# Substitutions in an antibody Fv against a bacterial monooxygenase family protein

The target was a bacterial antibiotic biosynthesis monooxygenase family protein: MITESVILSVKPGLEQESEACFKQDSTLIASIDGYLEHRLQTCIEHPGEYLLTVEWETLHTVGFRKSKQYVEWKEMLHHFYEPFPNVLHDQTIFSNHK

The starting Fv was: VH: QVQLVQSGAEVKKPGSSVKVSCKASGYTFSHYSIHWVRQAPGQGLEWMGWIFPDDGEKQYNEKFKGRVTITADKSTSTAYMELSSLRSEDTAVYYCARSNRGTLYWGQGTTVTVSS VL: DIQMTQSPSSLSASVGDRVTITCKASQNLDNYLAWYQQKPGKAPKSLISSASTLQSGVPSRFSGSGSGTDFTLTISSLQPEDFATYFCQQTLAWPDTFGQGTKVEIK

A model of the two together, with the target as the first chain:
Amino acid sequence: MITESVILSVKPGLEQESEACFKQDSTLIASIDGYLEHRLQTCIEHPGEYLLTVEWETLHTVGFRKSKQYVEWKEMLHHFYEPFPNVLHDQTIFSNHK
Amino acid sequence: QVQLVQSGAEVKKPGSSVKVSCKASGYTFSHYSIHWVRQAPGQGLEWMGWIFPDDGEKQYNEKFKGRVTITADKSTSTAYMELSSLRSEDTAVYYCARSNRGTLYWGQGTTVTVSS
Amino acid sequence: DIQMTQSPSSLSASVGDRVTITCKASQNLDNYLAWYQQKPGKAPKSLISSASTLQSGVPSRFSGSGSGTDFTLTISSLQPEDFATYFCQQTLAWPDTFGQGTKVEIK
């Protein structure tokens, strides 16, 4: 399992519009092969910053950047963000459930 | 209304270059990708590449890599495609197209004729 | 690269006929497929996106179906303005690739 994470810094004043567009695009992320789940969280300390996490079966992101879904995502959302998003991928080495 | 207006027809010699322009209007130019597709006489459509004007991200069809350069100028809402080292088989109509929900809005096309 | 194969390469039909054009992909596209109509000397016109979504202003006699590797464009009752060449395009991955085209002619 691979966790994809990115901090999304929304331009001031565009927060509500960006959230609405993100909700409309949720099915784009979910349609990609190997998708498991995703969530968008607001940063409590820094208004206008969001954490997007996507769980994948394996590392599919190379194929994603060559896909239609990636272009559609950029067209709908990329203009909300400054600076441009920087995406990271992490592998779980320990977890504990309660 | 969305419009893509391309530069006029070109007649070129083998070994030269051509640069086709595509001026966009009726939408926010930086928000949508621009694609380049060509069609040789009596042939099908061949995708050449795309650019996303907001950040300049681009992809080329490897068939043309090294010969094609795609650029965008946000200040003029104009995309460009330059094809170098022209050969007779590059004779085609060259289209720019804006993406639109899984399909394309096409410019009128630019005829490029390569002959000696 | 994803190869797209259309069948037939041409067909002759009469006004009122039901016309079916198929497109096969070399790998699973899910529904990432578009259909275009092109008349001589004109740019392609979008008909269908996402395998089955009819584009605005396209007559309801046009429909698209299929998923995965096998896709179909259907014209339920051919009209005089429908004599053209039709292309499929896979939109899953770059390079985008097109079928070779199907020319629909008057019988």

Numbering is sequential along each chain. Antibody residues carry VH or VL, and unprefixed residues belong to the target. Structures and outcomes alike came from computational prediction, not from an assay.

The site was a largely helical, charged surface. VL CDR-L3 formed backbone hydrogen bonds with K66 and K68, VH CDR-H2 covered Y70, V71, K74, H78 and F84, and all three VH loops converged on E75.

1. VL L92->H was predicted to be tolerated. Leucine had made a backbone hydrogen bond with K68, whereas histidine only grazed K66 and S67. That bond appeared dispensable, but nothing was gained, so the starting design remained the current lead.

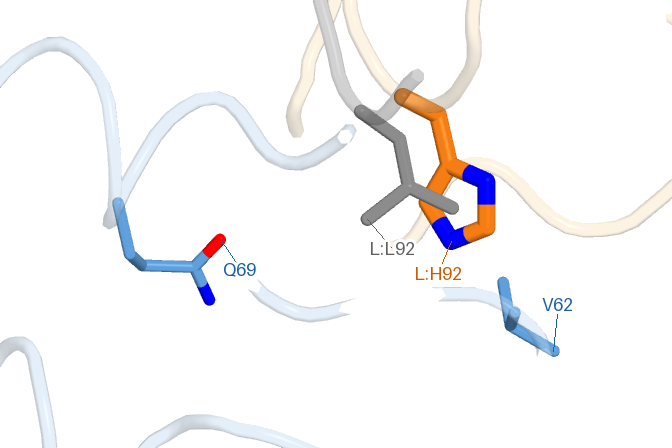
VL L92->H with V62 and Q69, showing the old side chain in gray, the new one in orange and target residues in blue. Throughout, dashed lines are the polar contacts of just the one model drawn; the discussion ignores those that don't recur across predictions.

2. The substitution VH S99->D was predicted to be neutral and was not kept. A hydrogen bond to E75 gave way to a carboxylate close to that same glutamate. Like charges normally repel, and the contacts did not explain the absence of a penalty.

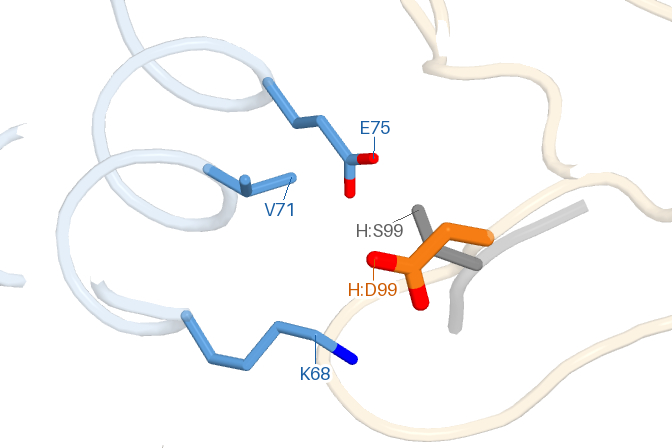
VH S99->D with target K68, V71 and E75.

3. For VL A93->D, the prediction was no real change, and the current lead stood. Alanine had brushed K66 and S67, and aspartate brushed K66 and K68. It formed no salt bridge with either lysine, which may be why the complementary charge added nothing.

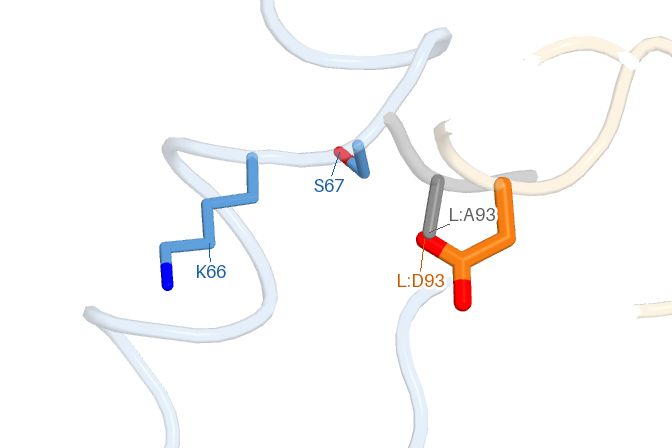
VL A93->D with target K66 and S67.

4. The VH Y32->G variant was predicted to be tolerated, without displacing the current lead. Tyrosine had rested against E75, which glycine hardly reached. Losing a whole ring without cost suggested that this packing contributed little.

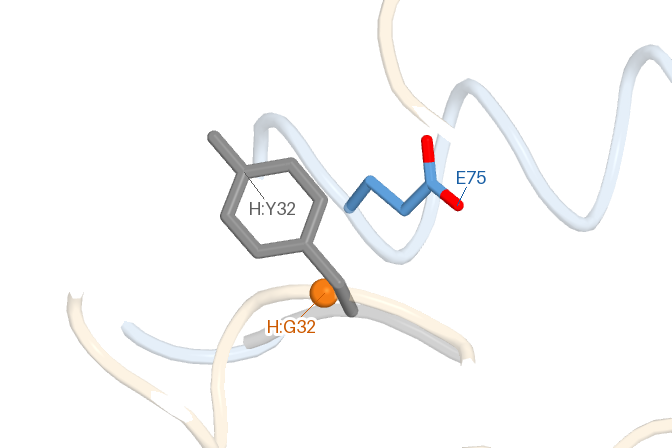
VH Y32->G with target E75.

5. VL L92->N was predicted to be neutral, so leucine stayed. The backbone hydrogen bond with K68 faded to a slight contact, and VH S33 also lost its backbone bond to E75. As with histidine, the interface seemed able to absorb a polar replacement here.

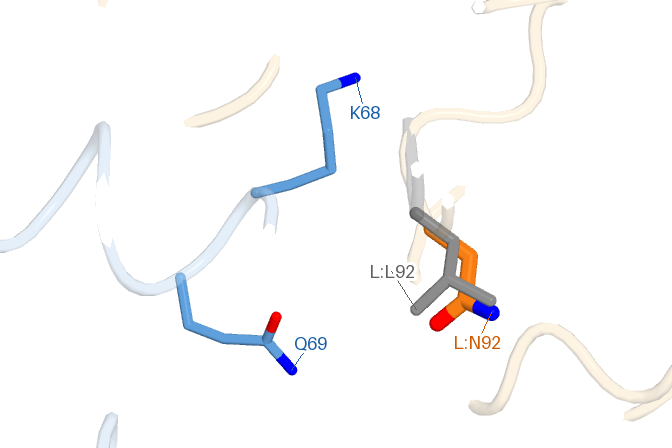
VL L92->N with target K68 and Q69.

6. VH S33->A was predicted to be advantageous, and this variant became the current lead. Serine had hydrogen-bonded to E75 through both backbone and side chain, while alanine kept only the backbone bond. A hydroxyl must shed water to enter an interface, and this one's bond may not have repaid that cost.

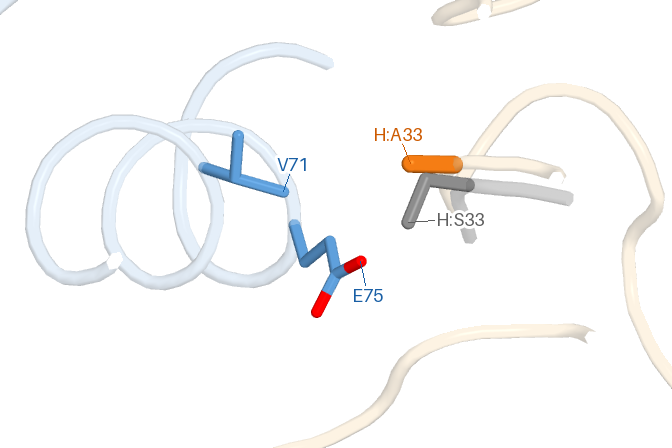
VH S33->A with target V71 and E75.

7. Added to that design, VL Y32->R was predicted to be advantageous and was carried forward. Tyrosine had hydrogen-bonded to the target's S31 and Q69. Arginine gave up both bonds but still lay against Q69. Its positive charge may have suited nearby acidic residues, although these contacts alone did not explain the gain.

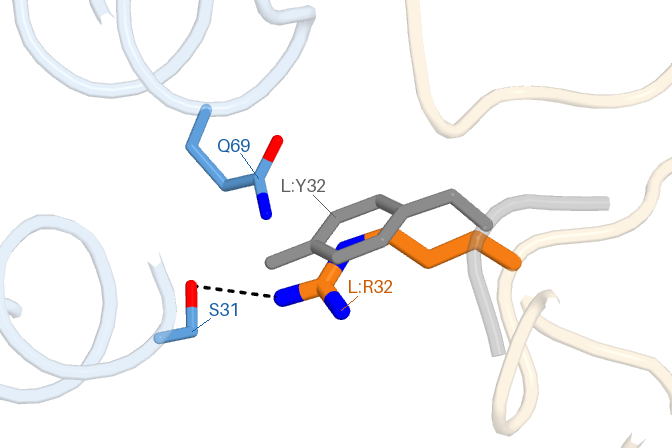
VL Y32->R with target S31 and Q69.

8. Together, VH E57->V, VH Q59->I and VH R101->T were predicted to be severely damaging. In the current lead, which was retained, VH E57 formed salt bridges with R65 and K74 and a hydrogen bond to Y70, VH Q59 skimmed K66, and VH R101 leaned on M76. The variant could not be placed reliably on the target. Losing the glutamate's charge pairing was a plausible cause, but no substitution was tested alone.

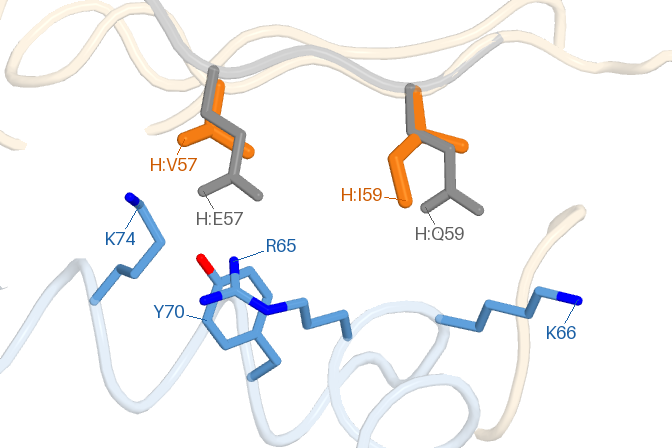
VH E57->V and VH Q59->I, overlaid on the earlier design's pose, with target R65, K66, Y70 and K74.

9. VH D54->N was predicted to be tolerated, leaving the current lead unchanged. Asparagine preserved the hydrogen bond to H78 and the packing against H78 and F84. Shape and hydrogen bonding therefore seemed to matter more here than charge.

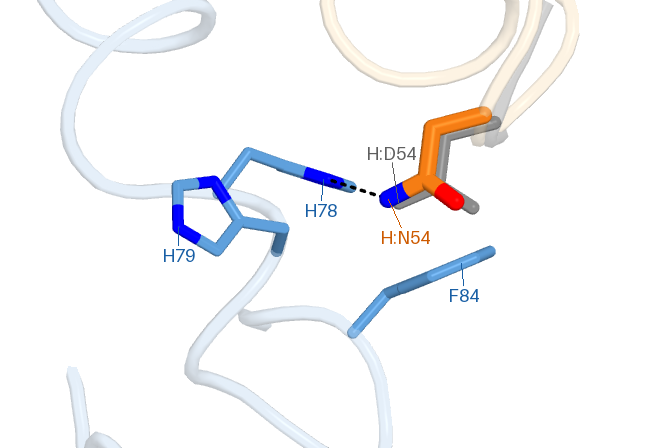
VH D54->N with target H78, H79 and F84.

10. A neutral outcome was predicted for VH G102->S, and glycine was retained. Its backbone had hydrogen-bonded to E72, whereas serine made only marginal contact, suggesting that the interface did not depend on this bond.

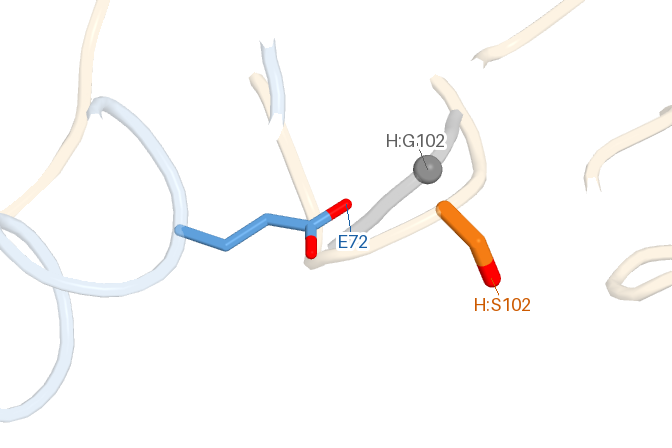
VH G102->S with target E72.

11. The combination of VH D54->N, VH L104->Y and VL W94->F was predicted to be advantageous and became the current lead. VH N54 kept its contacts with H78 and F84. VH Y104 hydrogen-bonded to K68, where the shorter leucine had made no consistent contact. VL F94 retained the backbone bond with K66 and the packing against S67, K68 and V71, but lost tryptophan's packing against K66 and its side-chain bonds to the K66 and S67 backbone. Elsewhere, VH R101 gained a backbone bond to E75 and VL Q90 lost one to K68. Since VH D54->N alone had been neutral, the benefit probably involved one or both of the other substitutions.

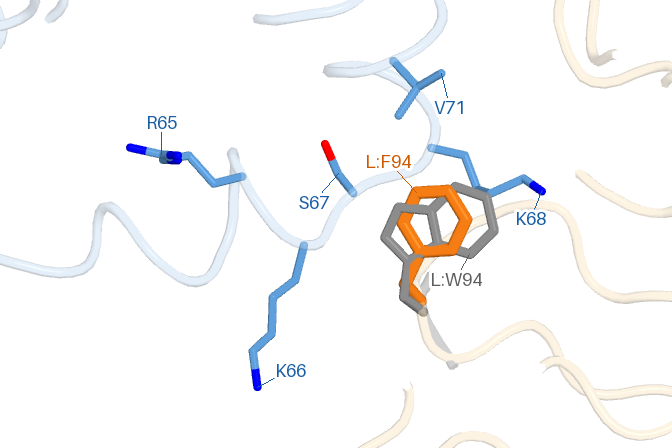
VL W94->F with target R65, K66, S67, K68 and V71.

12. The variant carrying VH A33->V, VH N100->T and VL D96->A was predicted to be strongly damaging and was dropped. Valine kept the backbone bond to E75 and added packing against V71 and E75, while threonine exchanged a faint contact with E75 for one with K68. Removing VL D96 broke its salt bridge with K68, and the bonds from VH Y104 to K68 and VH R101 to E75 also disappeared. Depriving K68 of its partners was a likely cause, though the substitutions were not separated.

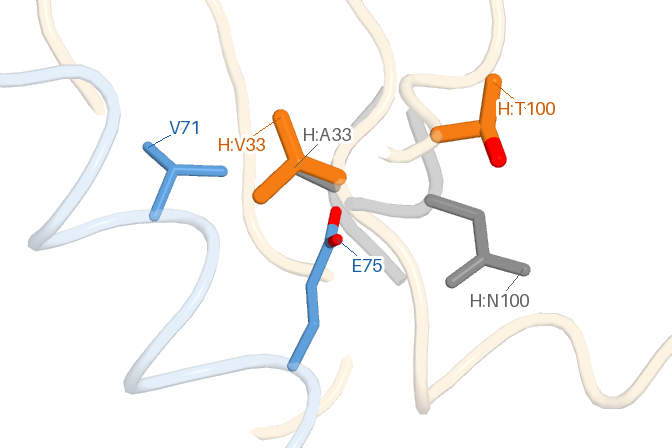
VH A33->V and VH N100->T with target V71 and E75.

13. VH F52->E, VH D55->V and VH G102->Y were jointly predicted to be highly damaging, so the current lead stood. VH F52 had lain across K74, E75 and H78. VH D55 had formed a salt bridge with K74, hydrogen-bonded to H78 and touched F84, while VH G102 had scarcely reached E72. No dependable binding arrangement emerged for the variant. An acid beside E75, a lost charge pair or crowding by tyrosine could each have contributed.

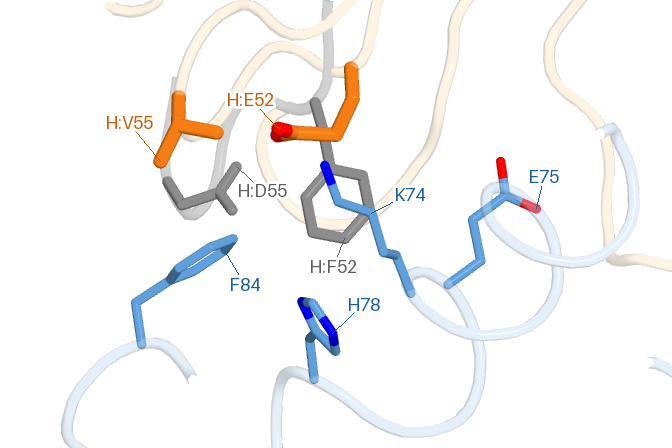
VH D55->V and VH F52->E with target K74, E75, H78 and F84.

14. Repeated on the current lead, VL A93->D was again predicted to be tolerated and was not adopted. Both residues made only glancing contact with K66, S67 and K68, so proximity to lysines once more produced no salt bridge.

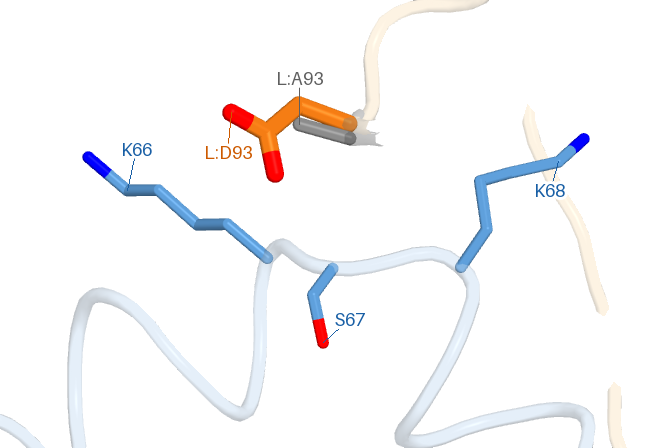
VL A93->D with target K66, S67 and K68.

15. VH H31->R was predicted to be neutral and was not carried forward. Arginine maintained the packing against H79 and added a hydrogen bond to the E75 backbone. The cost of ordering a long, flexible side chain may have offset that bond.

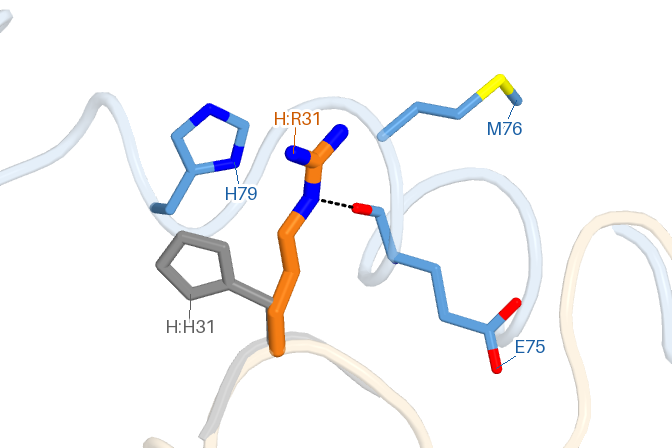
VH H31->R with target E75, M76 and H79.

The best design overall was variant 11: VH: QVQLVQSGAEVKKPGSSVKVSCKASGYTFSHYAIHWVRQAPGQGLEWMGWIFPNDGEKQYNEKFKGRVTITADKSTSTAYMELSSLRSEDTAVYYCARSNRGTYYWGQGTTVTVSS VL: DIQMTQSPSSLSASVGDRVTITCKASQNLDNRLAWYQQKPGKAPKSLISSASTLQSGVPSRFSGSGSGTDFTLTISSLQPEDFATYFCQQTLAFPDTFGQGTKVEIK

It carried VH S33->A, VH D54->N, VH L104->Y, VL Y32->R and VL W94->F. It was predicted to be far better than the start, with moderate confidence in its modelled interface.

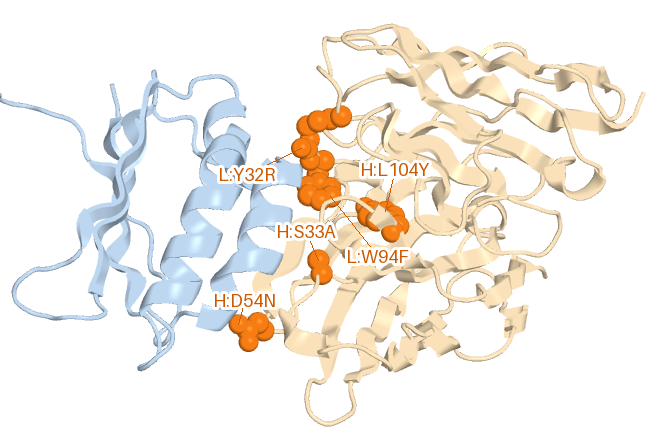
The final complex, with the target in pale blue, the Fv in pale orange and side chains that differ from the start as orange spheres.

The predictions favored a binder that paired directly with the target's charges: VH E57 with R65 and K74, VH D55 with K74, VL D96 with K68 and, in the final model, VL R32 with E72. Aromatic side chains at VH W50, VH F52 and VL F94 covered the helical surface. Alanine was preferred to serine at VH position 33, while VH Y104 and VL F94 were favored only as part of a combination.

The changes to avoid were combinations that removed a salt-bridging acid. Every damaging variant did so, although always alongside other substitutions. By contrast, VH positions 31, 32 and 99 and VL positions 92 and 93 accepted the replacements tried, and simply adding a hydrogen bond or a nearby charge was no guarantee of a predicted gain.